Side-chain requirements of a minibinder against a heavy-metal-associated domain

A surface that mixes small hydrophobic groups, acidic side chains and exposed backbone poses a particular chemical problem. A binder gains by covering the nonpolar groups, but must compensate the polar ones for any water it displaces. The heavy-metal-associated domain-containing protein from Pseudonocardia presents such a site, where valine-rich strands lie beside an acidic helix end and a short loop.

The target sequence is: MRTMESRPAFGIVRTELAVVGMNCTSCARHVETALVTLGDVTADVDIVSATAAVTHPATLPVADLVAAIEDAGYVVVGEGAGALGAALPEAG

The starting design, a helical minibinder of 85 residues, is: SSEELKKIIKYIYAALRYYLTDEDEGIYDFDFPLSEKVRKLVRKNILKYPDAIKRLKKRKSPNAPKLIRAIASYIARKVLKEEKQ

The predicted pose of the binder on its target:
């Protein structure tokens, strides 16, 4: 029998997301607000590079970040490091 | 050009709306020829975002047209950049 160290990570992680649809001067603030509302989240959103750099607890799934952004009216097209330059198709 | 970008956006938006919602928007521009090269680049680039498109297909909210337009604009810019290479 093996001991599993699967406890929630005690840590803050950074997730970089490529976000499209930010075409107004206040769009970065809208995305930031949606993310911060999740609790224990800060975000650095850059309209020019179309990125959100999100600092969040490791226990908060990236899928929840994506949902918050899309509920605010913007689309995530890339997740994780290098999201701006990444194509994300997972061919089946 | 700015005019070419608008045409590509309109083409991708219409294709995504039809595919995702079963609603015919009625906005087809068949006097709106895109070159074979551009059409192939559109197809190639749409296929790069299956997760985003799948999420949009599941979404039944008033935001769906705005989200579809956002990703259509993004894809169109990539297509235009690749066409210039």
């Amino acid at each position: 029998m093996r001991t599993m160290e699967s406890r929630p990570a005690f840590g803050i992680v950074r997730t970089e997301l490529a976000v499209v649809g930010m075409n107004c001067t206040s769009c970065a603030r809208h995305v930031e607000t949606a993310l911060v509302t999740l609790g224990d989240v800060t975000a650095d959103v850059d309209i020019v590079s179309a990125t959100a750099a999100v600092t969040h607890p490791a226990t908060l799934p990236v899928a929840d970040l994506v949902a918050a952004i899309e509920d605010a009216g913007y689309v995530v097209v890339g997740e994780g490091a290098g999201a701006l330059g990444a194509a994300l198709p997972e061919a089946g | 050009s700015s005019e070419e970008l608008k045409k590509i956006i309109k083409y991708i938006y219409a294709a995504l709306r039809y595919y995702l919602t079963d609603e015919d928007e009625g906005i087809y521009d068949f006097d709106f020829p895109l070159s074979e090269k551009v059409r192939k680049l559109v197809r190639k680039n749409i296929l790069k975002y299956p997760d985003a498109i799948k999420r949009l297909k599941k979404r039944k909210s008033p935001n769906a047209p705005k989200l579809i337009r956002a990703i259509a604009s993004y894809i169109a810019r990539k297509v235009l950049k690749e066409e210039k290479q």

All structures and binding outcomes here are computed predictions, not measurements. In the starting model, binder Y49, A70, I71 and Y74 cover a patch formed by target V20 and V77, and binder L67 rests on the adjacent loop. Binder R55, R59 and N63 meet the helix around target E70 and D71. Each trial mutates the parent sequence, meaning the best design so far, and is judged against it.

Trial 1. The mutation K48→Y puts an aromatic ring on binder helix 2, where the lysine makes no lasting contact with the target. Predicted binding is reduced, and the parent sequence is retained. The variant cannot be placed reliably on the target, and since the lysine has no contact to lose, the cause is unclear.

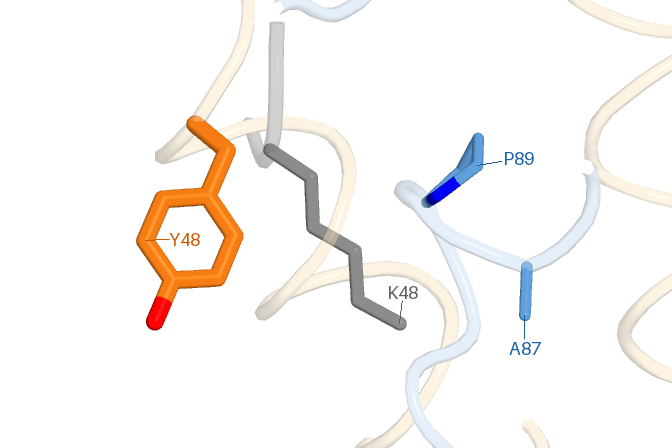
Binder K48→Y near target A87 and P89, with the old side chain in gray, the new one in orange and target residues in blue. Only one of the repeated predictions is pictured each time, with dashes for its possible hydrogen bonds; the text follows the consensus of the predictions, so the two can differ.

Trial 2. K48→R exchanges the same unengaged lysine for another long, positively charged residue. This leaves predicted binding essentially unchanged, and the mutation is not kept. Arginine also finds no regular partner, so the exchange probably alters little that the target encounters.

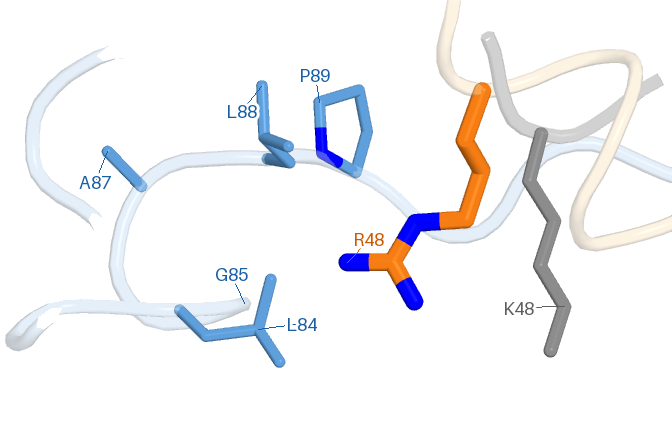
Binder K48→R with target L84, G85, A87, L88 and P89.

Trial 3. R55→Y and A70→Y are made together. R55, on binder helix 3, lies against target V66 and E70, forms a salt bridge with E70 and hydrogen-bonds to the backbone of target V76; A70, on binder helix 4, touches target V20. The pair reduces predicted binding and is discarded. No dependable bound arrangement emerges. Loss of the arginine's polar bonds or crowding at target V20 could be responsible, but the trial does not separate them.

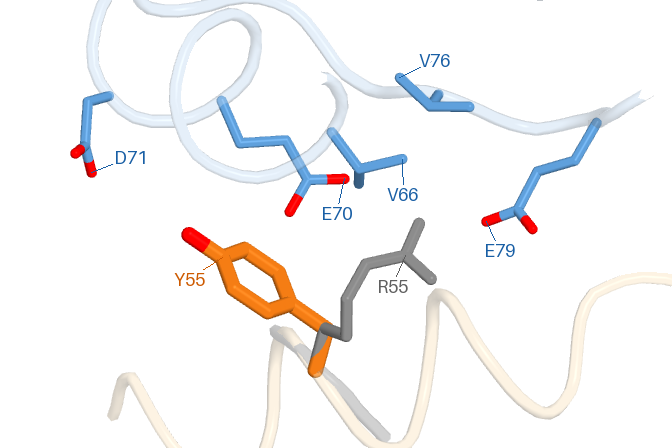
Binder R55→Y, superimposed on the parent's pose, with target V66, E70, D71, V76 and E79.

Trial 4. K48→W introduces the largest aromatic side chain in place of the helix 2 lysine, which lacks a stable target partner. Predicted binding is reduced, so lysine stays. The placement of the binder becomes uncertain, as with tyrosine. Bulky rings seem to suit this position poorly, although the contacts do not reveal why.

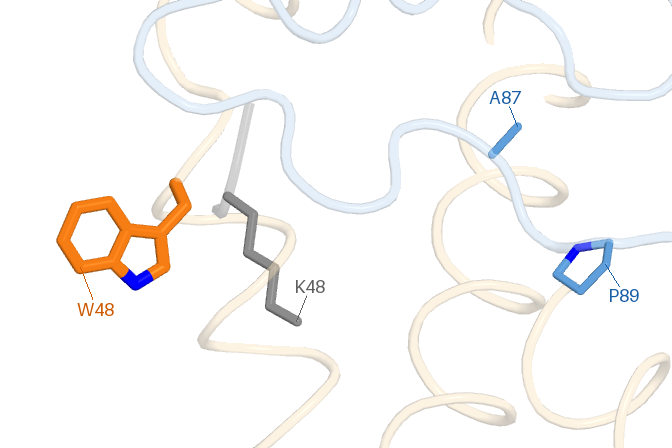
Binder K48→W near target A87 and P89.

Trial 5. Y49→F removes the hydroxyl from a binder loop tyrosine that leans on target V77. The result is reduced predicted binding, and the tyrosine is retained. The modelled complex is too uncertain to supply new contacts. Because the ring is preserved, the hydroxyl appears to matter, perhaps to the shape of the loop, though it has no hydrogen bond to the target in this parent.

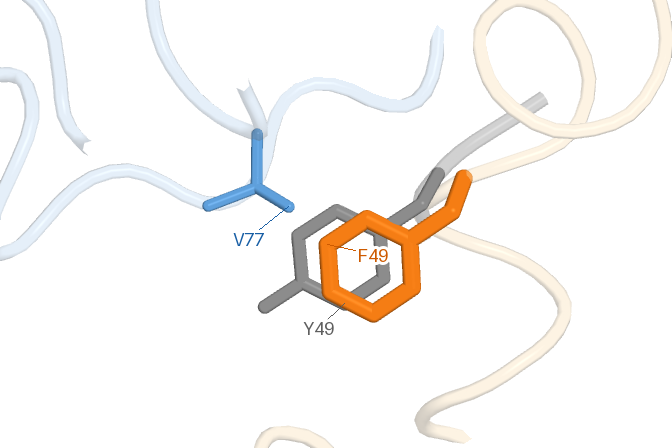
Binder Y49→F, laid onto the parent's pose, beside target V77.

Trial 6. K66→A shortens a lysine on binder helix 4 that only grazes target G73. Predicted binding is about the same, and the parent sequence stands. Alanine makes no persistent contact, but the binder shifts: its R59 trades the salt bridge with target D71 for a hydrogen bond to the backbone of target Y74, and its L67 leaves target G73. The gain and losses may roughly cancel.

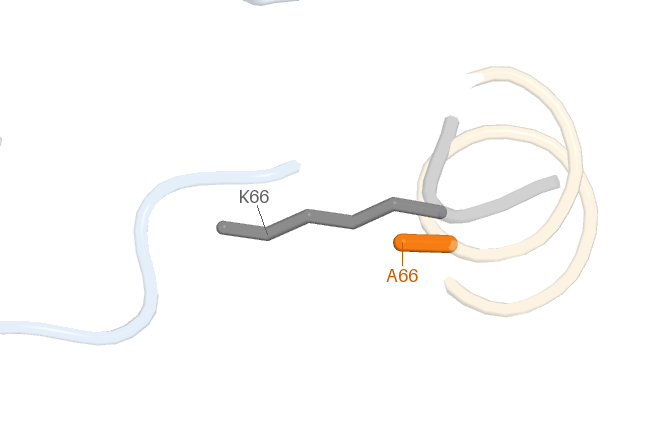
Binder K66→A, with the old binder laid onto the new pose and no target residue near enough to draw.

Trial 7. P50→N and A52→E alter the beginning of binder helix 3. The proline has no consistent target contact, while the alanine brushes target V75 and V76. Together they leave predicted binding effectively unchanged, and neither is adopted. N50 remains unengaged, whereas E52 meets target V77 and hydrogen-bonds to the backbone of target G78. The binder moves and its Y49 loses target V77, so the new contacts may simply replace an old one.

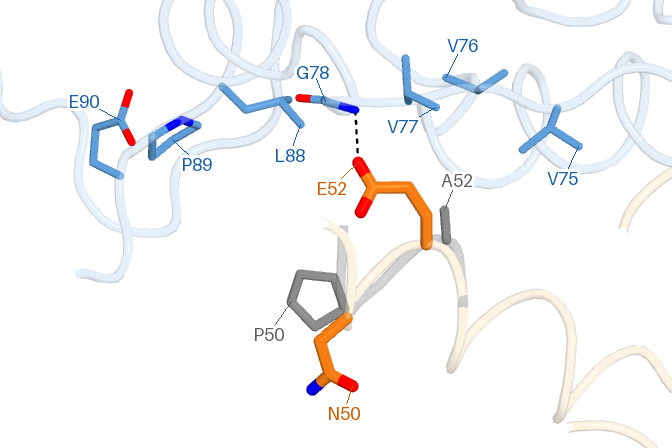
Binder A52→E and P50→N, with target V75 to G78 and L88 to E90.

Trial 8. K48→L replaces the free lysine of binder helix 2 with an uncharged, branched side chain. No appreciable change in predicted binding follows, and the parent is kept. Leucine does not settle against the target either. Its tolerance suggests that the aromatic variants suffer from their size or shape rather than from loss of the positive charge.

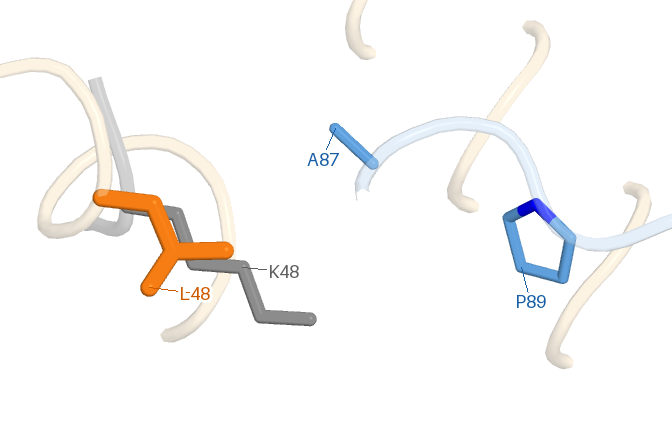
Binder K48→L near target A87 and P89.

Trial 9. A52→K is combined with N63→Q. Binder A52 has only glancing contact with target V75 and V76, while binder loop residue N63 hydrogen-bonds to the backbone of target D71. Predicted binding is reduced, and both mutations are dropped. The variant has no well-defined docking position. The longer glutamine may misplace its amide, or lysine may fit badly beside the valines; neither can be singled out.

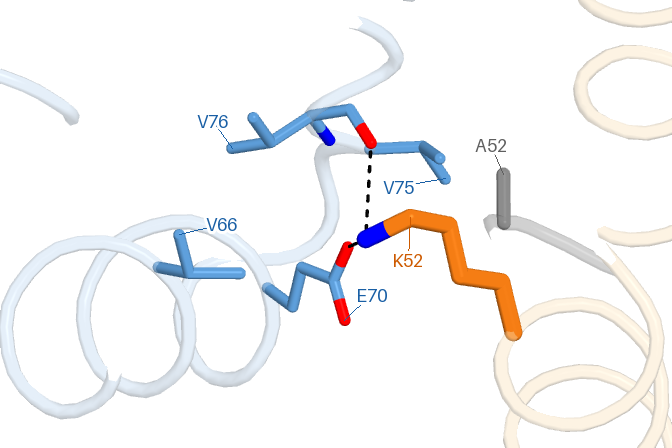
Binder A52→K with target V66, E70, V75 and V76.

Trial 10. L47→I moves the branch point of a side chain on binder helix 2 that has no sustained target contact. Predicted binding remains much as it was, so leucine stays. Isoleucine is likewise unengaged, but a shift brings binder Y74 onto target A18 and takes binder L67 off target G73. This looks like an even exchange of packing.

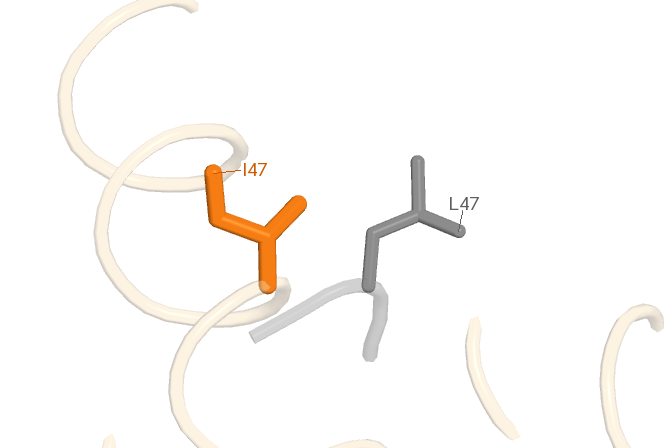
Binder L47→I, with no target residue close enough to be shown.

Trial 11. R59→F replaces a binder loop arginine that rests on target E70 and forms a salt bridge with target D71. The mutation reduces predicted binding and is not carried forward. No trustworthy model of the complex results. A likely reason is that a nonpolar ring offers these carboxylates neither an opposite charge nor hydrogen bonds.

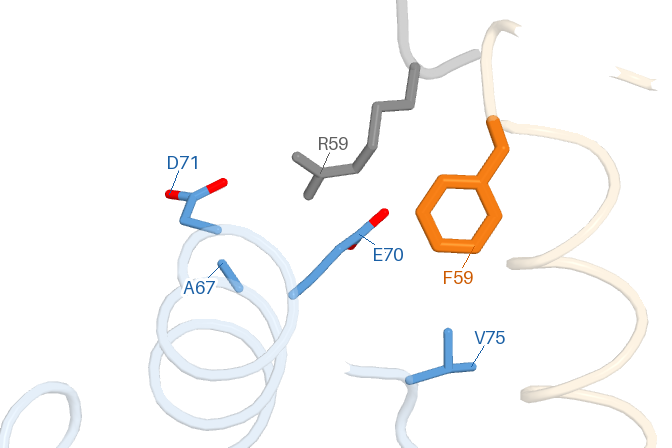
Binder R59→F with target A67, E70, D71 and V75.

Trial 12. A52→V enlarges the binder alanine that skims target V75 and V76, and R77→F replaces an arginine on binder helix 4 with no regular target partner. Predicted binding is improved, and the double mutant becomes the parent sequence. V52 packs against target V77, while binder F77 has no steady contact in this model. Valine against valine is a plausible source of the gain, but neither mutation is tested alone.

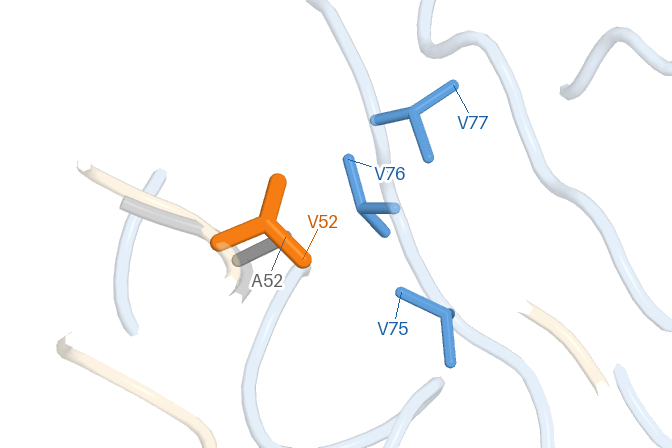
Binder A52→V with target V75, V76 and V77.

Trial 13. Y74→F takes the hydroxyl off a tyrosine on binder helix 4 that, in the current parent, covers target V20, V77 and L84. This improves predicted binding, and the mutation joins the parent sequence. Phenylalanine keeps the same partners. Elsewhere, binder K48 reaches target A87, and binder Y49 and K78 hydrogen-bond to the backbone of target A83 and L84, respectively. The nonpolar patch probably favors a ring with no hydroxyl to strip of water, which may also let the neighboring target helix settle closer.

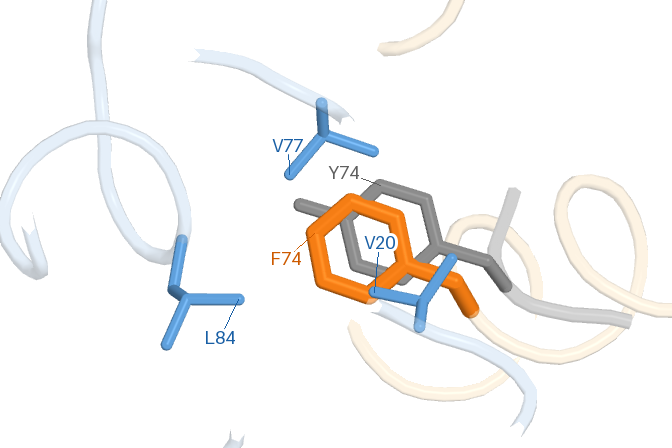
Binder Y74→F with target V20, V77 and L84.

Trial 14. R55→W substitutes an indole for the binder arginine that touches target V66, pairs with target E70 and bonds to the backbone of target V76. Predicted binding is greatly reduced, and arginine is retained. The variant finds no convincing position on the target. Tryptophan offers ample packing surface, but presumably cannot replace the charge or hydrogen-bonding geometry of the guanidinium group.

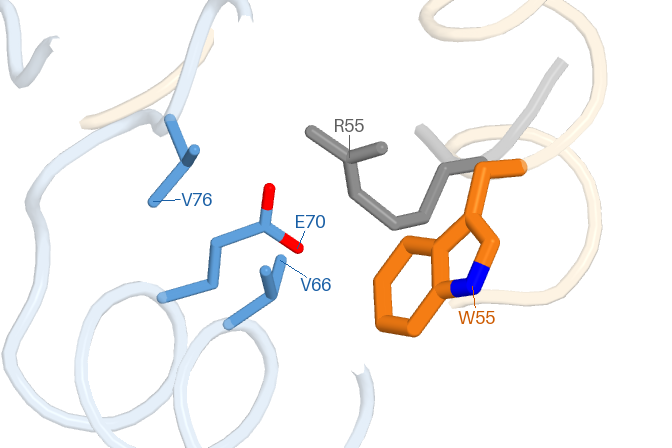
Binder R55→W, superimposed on the parent's pose, with target V66, E70 and V76.

Trial 15. L67→N places a polar amide on binder helix 4, where leucine lies across target E70, G73, Y74 and V75. Predicted binding is improved, making this variant the parent sequence. N67 hydrogen-bonds to the backbone of target E70, G73 and Y74, and also packs against G73 and bonds to it main chain to main chain. Binder S61 gains a bond to the backbone of target E70, binder P62 meets target D71, and binder R59 moves its packing from target E70 to A67. The contacts of binder K48 with target A87 and binder Y49 with target A83 are lost. Asparagine probably satisfies backbone groups that leucine merely covers.

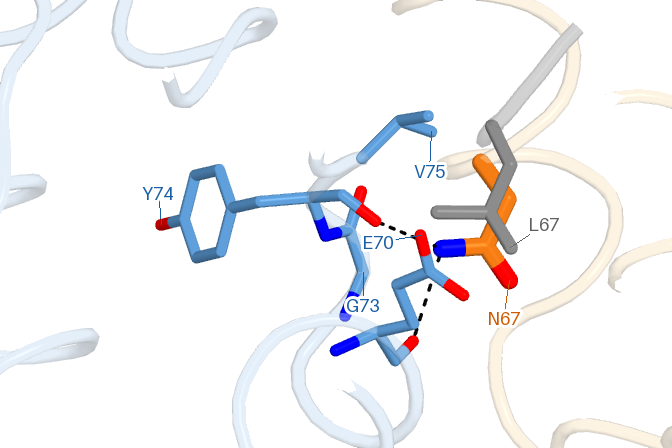
Binder L67→N with target E70, G73, Y74 and V75.

Trial 16. R55→K puts an amine in place of the guanidinium of the binder residue that engages target V66, E70 and the V76 backbone. A large reduction in predicted binding follows, and the parent sequence stands. The binder can no longer be positioned with confidence. Charge alone thus seems insufficient: the shorter lysine may be unable to reach the carboxylate and the backbone at once.

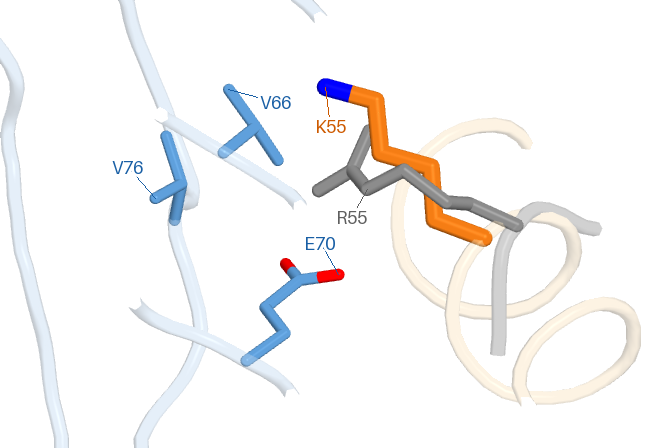
Binder R55→K, laid onto the parent's pose, with target V66, E70 and V76.

The best design overall comes from trial 15 and carries A52→V, L67→N, Y74→F and R77→F. Its sequence is: SSEELKKIIKYIYAALRYYLTDEDEGIYDFDFPLSEKVRKLVRKNILKYPDVIKRLKKRKSPNAPKNIRAIASFIAFKVLKEEKQ

Its predicted binding is greatly improved over the start, and its interface is modelled with confidence. In this final model, binder F77 and K81 also lie against target E90, with K81 forming a salt bridge, and binder K66 hydrogen-bonds to target Y74.

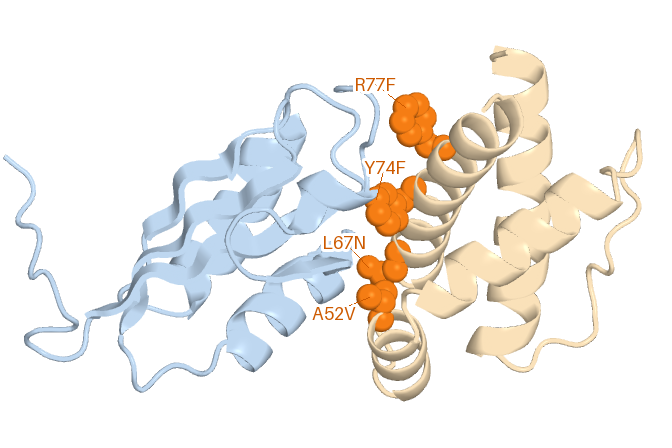
The whole final complex, with the target in pale blue, the binder in pale orange and side chains that differ from the start as orange spheres.

The predictions favor a binder that matches each part of this site separately. Over target V20, V77 and L84 they favor nonpolar packing, with phenylalanine at binder position 74 and valine at 52, the latter supported only jointly with F77. Binder position 49, however, fares better with tyrosine than with phenylalanine. At the target's acidic helix end and loop, they favor well-placed polar groups: arginine at binder positions 55 and 59 for the carboxylates, and asparagine at 67, accompanied by N63, for the exposed backbone. The changes to avoid are aromatic rings at binder positions 48 and 59 and, above all, replacement of R55, even by lysine.